The target is the lactose/cellobiose-specific IIB subunit of a PTS system from Clostridia.

Target sequence: MKIVVACTGGMSTDILVDRMKKEAESRNIACDIQAIHRNKIEEVLSSNNIDLLLLSPQLMGEFERIKAFAPGETKVEMLDMVKFGACDGHATLNFAIDLINE

Starting minibinder sequence: SRAVRAAEKLLEALEKAKRQEDSELARESIRISRRILKIVRKPRMSKKDRERLDRNLEFLIRLLARILLESKVSSKTKREIGKYLRRLMDATA

Predicted complex (target, then binder):
Amino acid sequence: MKIVVACTGGMSTDILVDRMKKEAESRNIACDIQAIHRNKIEEVLSSNNIDLLLLSPQLMGEFERIKAFAPGETKVEMLDMVKFGACDGHATLNFAIDLINE
Amino acid sequence: SRAVRAAEKLLEALEKAKRQEDSELARESIRISRRILKIVRKPRMSKKDRERLDRNLEFLIRLLARILLESKVSSKTKREIGKYLRRLMDATA
Repeated sequence: MKIVVACTGGMSTDILVDRMKKEAESRNIACDIQAIHRNKIEEVLSSNNIDLLLLSPQLMGEFERIKAFAPGETKVEMLDMVKFGACDGHATLNFAIDLINE
Repeated sequence: SRAVRAAEKLLEALEKAKRQEDSELARESIRISRRILKIVRKPRMSKKDRERLDRNLEFLIRLLARILLESKVSSKTKREIGKYLRRLMDATA
């Protein structure tokens, strides 16, 4: 499964994604997880086959536009302030897996 | 502007939180929120201003996540903090 986390810059998303990767690795979950800057969202949605795009909380004003832009197979969801602010890799990975398996 | 009003309301909620539990988290959150307010009050936002806004907003989210999870601030005040932070993020996206 392929998960992308979009941010506005800064270190919190890199930390979160690293923790998600470590969590997946320890559980032997086959997934590709990457962080991108907000200016790459449309490019990634147009040219990549991704299962889930998670948006950092700073992007909530863009949510409806991005969701409408995404291809039908790609899920787009907001990452809540607590998971993002705490850089909770375990909770965020579980949230991502649940969304993909809906 | 919506951003200015949201930042002002967030500051009011954080001052309530500080009166309920005067912590370094509350004090630092207020300082960061005041920086954000100064940026969003500018009539024009430079690329450098946008970068500063994004960094301060990220730091604020980390501090407020801890307040929401860990502090003894009332549930009503926590709901207000969450509401106005969401409005600020929506207005500055």

All structures and binding outcomes here are computed predictions, not laboratory measurements.

Q: Is the I61Y variant a poorer binder of the target than the working design, which for now is the starting sequence?

A: Yes, it is predicted to be poorer, so I61 stays. From the binder's third helix, this isoleucine rests against target Q58 and F84. The tyrosine variant cannot be placed reliably on the target, so its contacts are unknown, but a large ring with a polar tip may fit this spot badly.

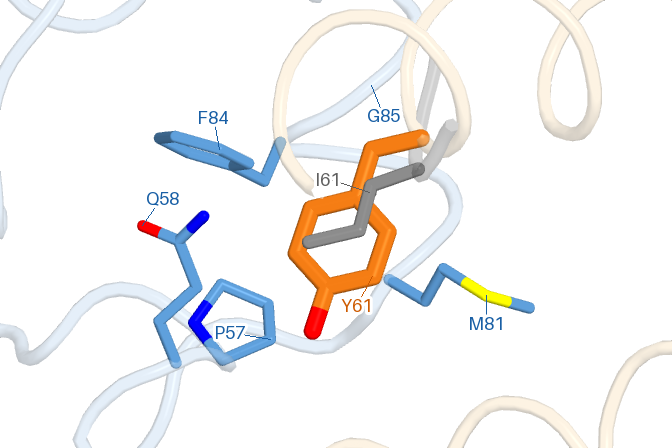
Binder mutation I61Y, with the old side chain in gray, the new one in orange, and target residues including Q58, M81 and F84 in blue. Throughout, dashed lines are the polar contacts of just the one model drawn; the description keeps to bonds found in a majority of the models.

Q: Give me a call on I61V: keep, cut, or indifferent?

A: Cut; predicted binding worsens. Valine keeps the branched, nonpolar character of isoleucine but is one carbon smaller. No dependable complex emerges, so it is only an inference that valine fills too little of the space beside target Q58 and F84.

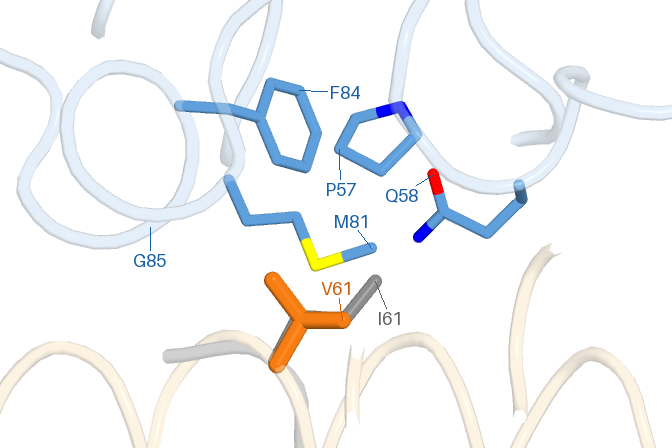
Binder mutation I61V beside target P57, Q58 and F84.

Q: Does E58N leave the binder binding the target better or worse than the working design?

A: Worse, by prediction. Binder E58, in helix 3, lies against target G10, S12 and F84, and hydrogen-bonds to the backbone of target M11 and S12 and to the S12 side chain. Asparagine is shorter and uncharged, and probably a weaker partner for these groups, though the variant's placement is uncertain.

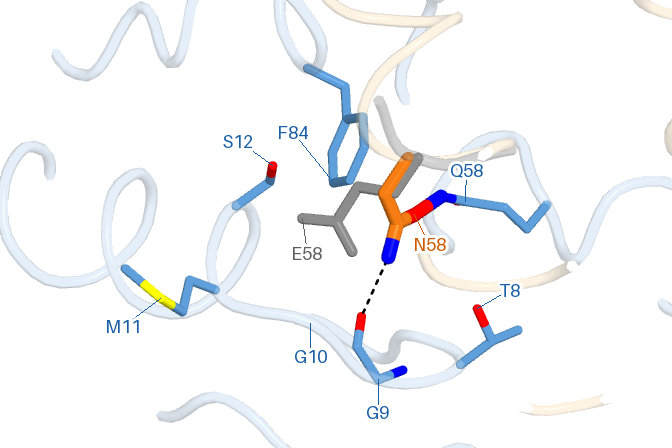
Binder mutation E58N with target G10, M11, S12 and F84.

Q: Would you expect A65G to help this binder engage the target?

A: No, it is expected to hinder engagement. Binder A65, in helix 3, sits against target G85, where the lack of a side chain allows a close approach. The variant has no trustworthy bound structure. Glycine removes the contacting methyl group and tends to loosen helices, and either effect could be responsible.

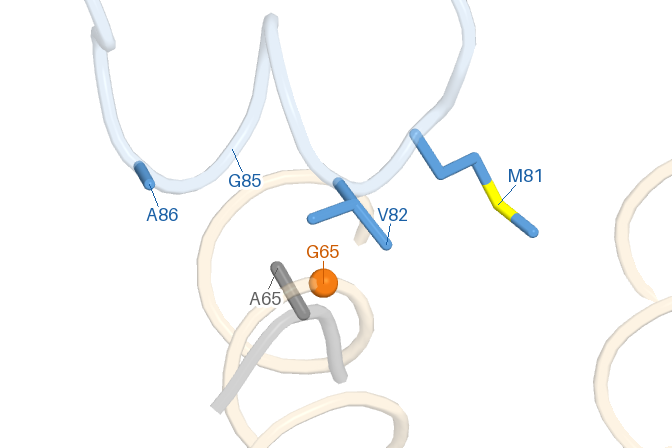
Binder mutation A65G near target V82, G85 and A86.

Q: Any binding penalty from R62P?

A: Yes, a penalty is predicted. Binder R62 also contacts target G85, while the proline variant's position is unresolved. Proline lacks the backbone NH that a helix uses for hydrogen bonding, so it may distort helix 3 right beside binder E58, I61 and A65.

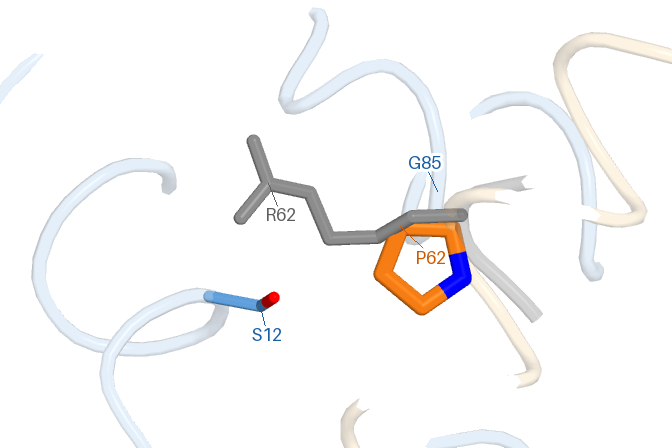
Binder mutation R62P with target S12 and G85.

Q: If you don't mind my asking, does I61R reduce how well the binder holds onto the target?

A: Yes, the predicted hold is greatly reduced. A long, charged side chain replaces the compact hydrocarbon that meets target Q58 and F84. The new contacts cannot be established, but partly burying a charge in a space suited to isoleucine is likely to be costly.

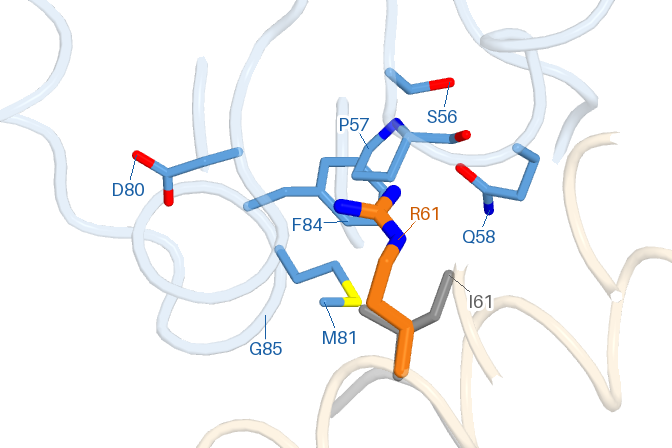
Binder mutation I61R, laid onto the earlier design's pose, among target P57, Q58, M81 and F84.

Q: Is the D90I variant a poorer binder of the target than the working design?

A: No, it is predicted to be a better binder, and D90I joins the working design. In helix 4, binder D90 lies against target M60; isoleucine keeps that contact and also reaches target G61. A nonpolar side chain plausibly suits the methionine better than a carboxylate does. Elsewhere, binder E58 gains a hydrogen bond to the backbone of target G10, and binder M89 loses contact with target M60.

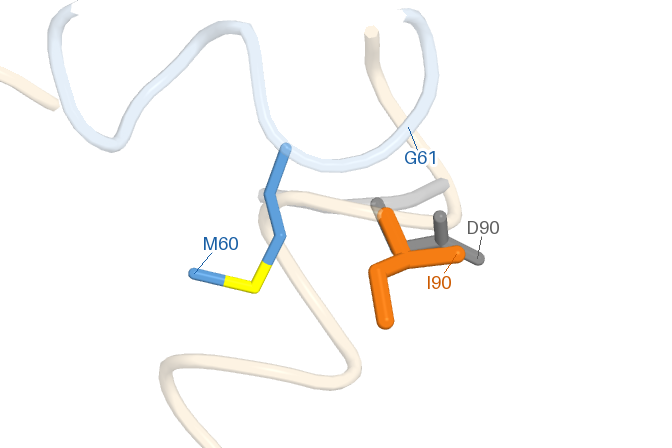
Binder mutation D90I beside target M60 and G61.

Q: What is your call on E58I: keep, cut, or indifferent?

A: Cut; computed binding worsens. Binder E58 now hydrogen-bonds to the backbone of target G10, M11 and S12, as well as the S12 hydroxyl. Isoleucine makes none of these bonds and only grazes target C7, T8, G9, S12 and Q58. The side chain that helps at binder position 90 appears ill suited to this polar site.

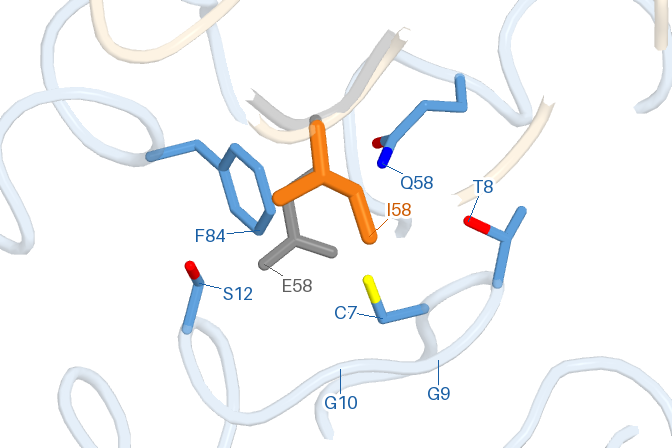
Binder mutation E58I with target C7, T8, G9, S12 and Q58.

Q: Can you tell me whether I61T leaves binding better or worse than in the working design?

A: Far worse, as modelled. Threonine is branched like isoleucine, but smaller and partly polar. No reliable bound arrangement is found; the likely cost is the loss of nonpolar surface facing target Q58 and F84.

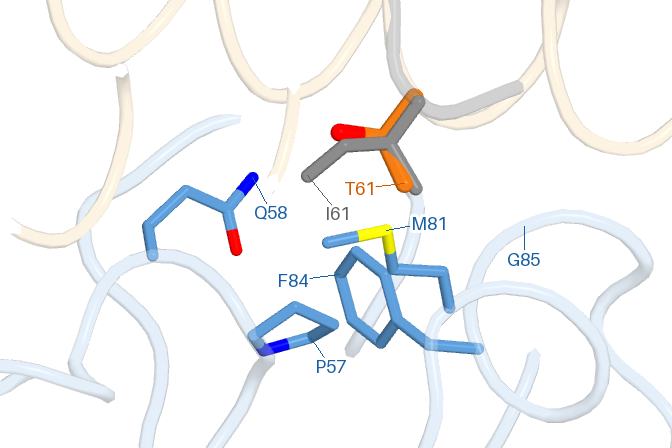
Binder mutation I61T near target Q58, M81 and F84.

Q: Would you expect E58R to help the binder engage the target?

A: No, it is predicted to hinder engagement severely. The backbone NH groups of target G10, M11 and S12 are hydrogen-bond donors, a natural match for glutamate. Arginine is bulkier, positive and itself a donor, so it probably cannot use them. Where this variant would sit remains unclear.

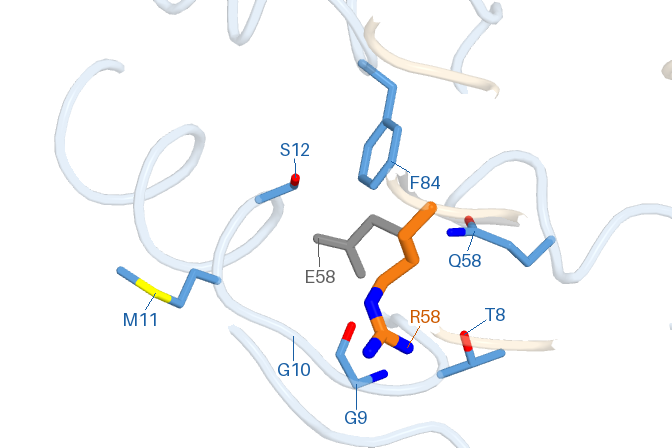
Binder mutation E58R alongside target G10, M11, S12 and Q58.

Q: Any binding penalty from D54S?

A: Yes, there is a computed penalty. Binder D54, in helix 3, leans on target T8, and serine forms a hydrogen bond to that residue instead. Binder R50 also ceases to lie near target R38, another positive charge. Both changes look favorable, so the contacts do not explain the result.

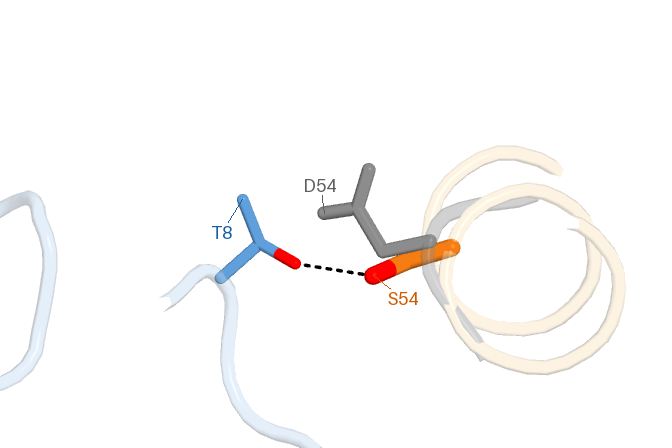
Binder mutation D54S next to target T8.

Q: May I ask whether E58D reduces how well the binder holds onto the target?

A: It does not; the predicted hold becomes much firmer, and E58D is carried forward with D90I. Aspartate keeps the negative charge on a side chain one carbon shorter. It gives up the hydrogen bond to target G10, while still touching that residue, keeps the bonds to target M11 and S12, and adds one to target Q58.

Neighboring residues gain too: binder L57 meets target Q58, binder R62 hydrogen-bonds to target S12, and binder A65 reaches target V82. This suggests that the shorter acid lets helix 3 settle more snugly against the target.

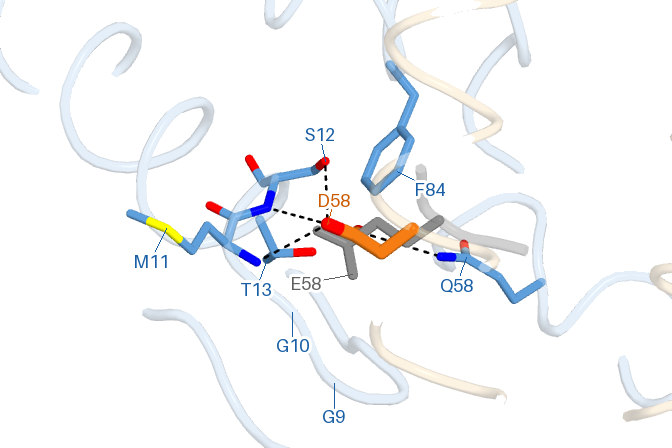
Binder mutation E58D among target G10, M11, S12 and Q58.

Q: Is the D58N variant a poorer binder than the working design?

A: Yes, it is predicted to be far poorer, and its position on the target is uncertain. Asparagine is nearly the same size as aspartate, with a neutral amide replacing the carboxylate. The comparison suggests that short length is not enough, and that the network with target M11, S12 and Q58 depends on a charged acceptor.

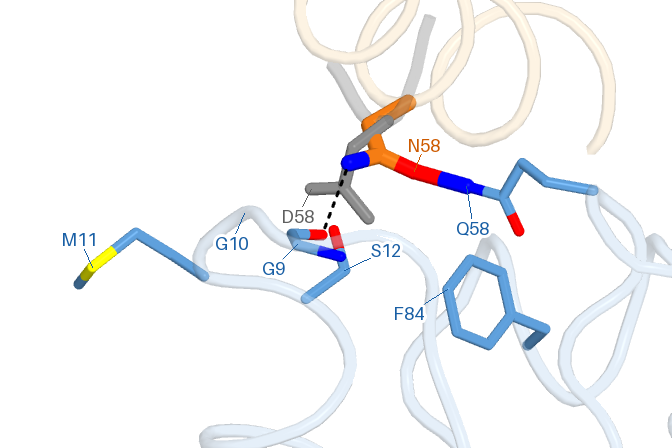
Binder mutation D58N with target G10, M11, S12 and Q58.

Q: Give me a call on L69D: keep, cut, or indifferent?

A: Cut; modelled binding worsens. Binder L69, in helix 3, rests on target V82, and aspartate still touches it. The difference is presumably chemical: valine offers leucine a hydrophobic partner, but gives a carboxylate nothing in return for the water it displaces.

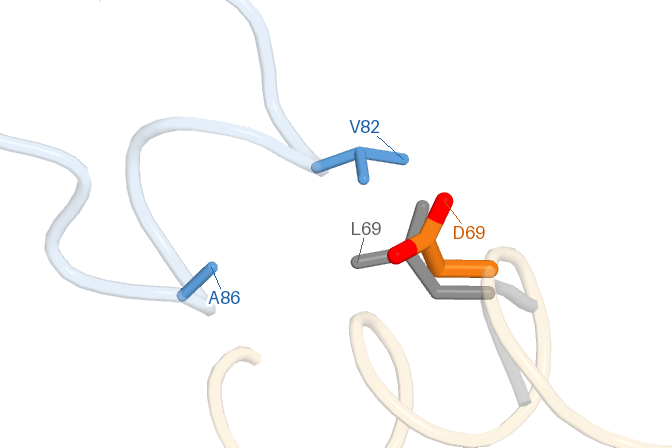
Binder mutation L69D beside target V82 and A86.

Q: Does D58H leave the binder binding better or worse than the working design?

A: Much worse, according to the prediction, which yields no convincing complex. Histidine can form hydrogen bonds, but its ring is bulkier than aspartate and lacks the negative charge. It probably cannot reproduce the bonds from binder D58 to target M11, S12 and Q58.

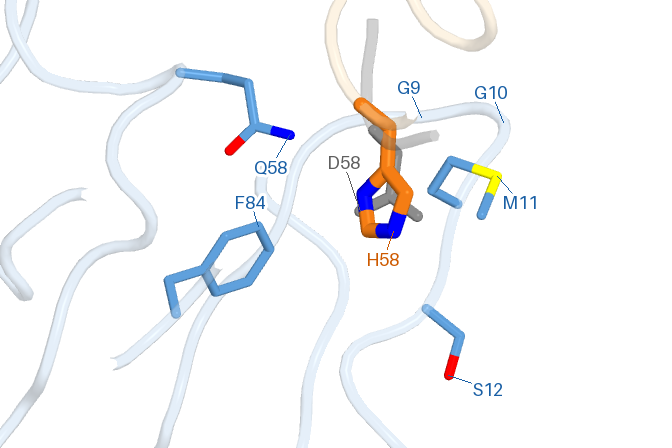
Binder mutation D58H near target G10, M11, S12 and Q58.

Q: Would you expect I61S to help this binder engage the target?

A: No, it is expected to hinder engagement greatly. Serine still touches target F84 but loses isoleucine's contact with target Q58. That glutamine also loses its contact with binder L57 and its hydrogen bond to binder D58, while binder A65 parts from target V82. Binder I61 therefore seems to support the fit of its neighbors along the helix.

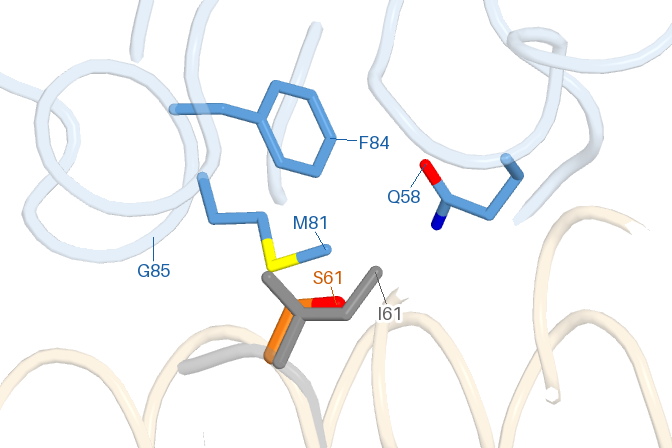
Binder mutation I61S with target Q58, M81, F84 and G85.

Q: Any binding penalty from A93L?

A: None is predicted, and no real bonus either, so the working design is unchanged. Binder A93, in the loop at the end of the chain, only brushes target R38, Q58, G61 and E62. Leucine makes fuller contact, with target L59, G61 and E62, but added hydrocarbon may be worth little on this partly polar surface.

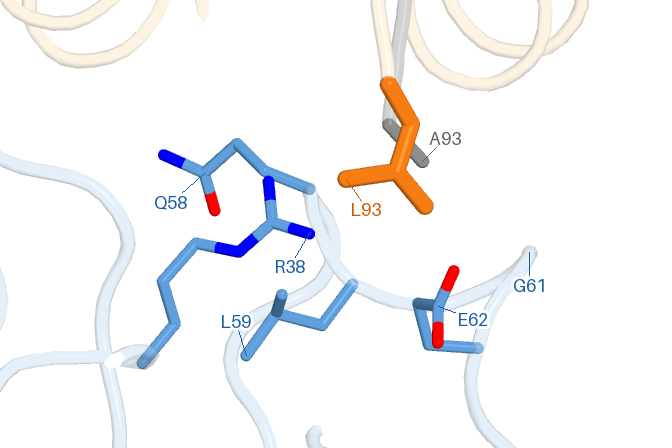
Binder mutation A93L beside target L59, G61 and E62.

Q: I hope you don't mind my asking, but does A93S reduce the binder's hold on the target?

A: No, the predicted hold becomes firmer, and A93S enters the working design. Where alanine makes only glancing contact, serine hydrogen-bonds to the backbone of target Q58 and G61 and nestles against target L59 and G61. These bonds plausibly secure the end of the chain and outweigh two lost contacts, binder L57 with target Q58 and binder M89 with target M81.

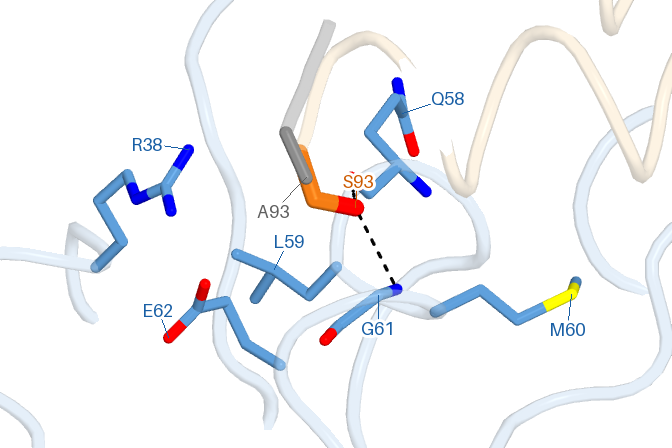
Binder mutation A93S with target Q58, L59 and G61.

Q: Is the S93Y variant a poorer binder of the target than the working design?

A: Yes, it is computed to be poorer, so S93 stays. Tyrosine lies against target T8 and Q58 and gives up serine's hydrogen bonds to the target backbone. Binder D58 also loses its bond to target Q58. The ring is probably too large to sit where serine does, and the separation of binder R50 from like-charged target R38 does not appear to compensate.

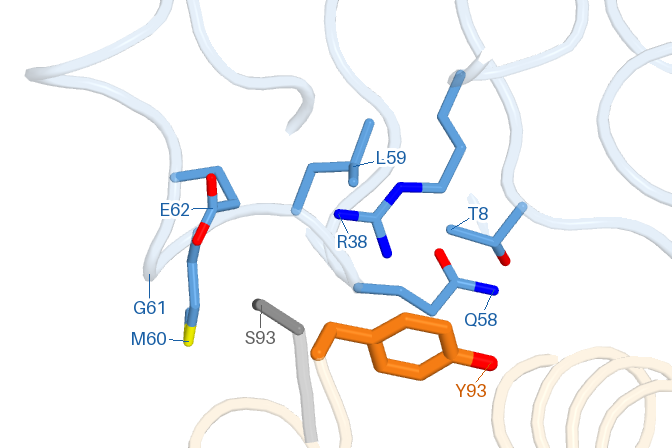
Binder mutation S93Y among target T8, R38, Q58 and G61.

The best design of the series carries E58D+D90I+A93S and is predicted to bind far better than the start, with a confidently modelled interface.

Final sequence: SRAVRAAEKLLEALEKAKRQEDSELARESIRISRRILKIVRKPRMSKKDRERLDRNLDFLIRLLARILLESKVSSKTKREIGKYLRRLMIATS

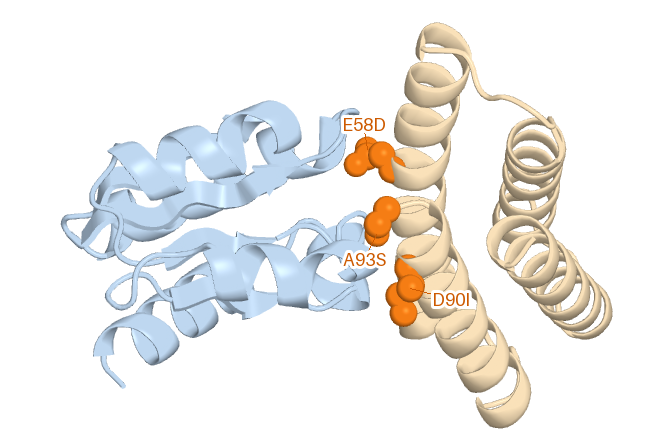
The whole final complex, with the target in pale blue, the binder in pale orange, and the side chains that differ from the start as orange spheres.

Against this target, the predictions favor a short acid at binder position 58 and a medium-sized hydrophobic side chain at position 61. Aspartate at 58 engages the backbone of target M11 and S12 and the side chains of target S12 and Q58. Glutamate serves much less well, and every neutral or positive replacement tried falls below the acid it replaces. Isoleucine at 61, against target Q58 and F84, outperforms the smaller, polar, aromatic and charged alternatives tried.

Around that pair, the predictions favor binder alanine at 65 against target V82 and G85, leucine at 69 against target V82, and isoleucine at 90 against target M60 and G61. At binder position 93 they prefer serine, a small residue that can hydrogen-bond to the target backbone, over leucine or tyrosine. They also support keeping binder R62, which bonds to target S12, and binder D54, though each is compared with only one alternative. They argue against acids facing target M60 or V82, against glycine or proline in the contacting stretch of helix 3, and against assuming that an extra contact or hydrogen bond must improve binding.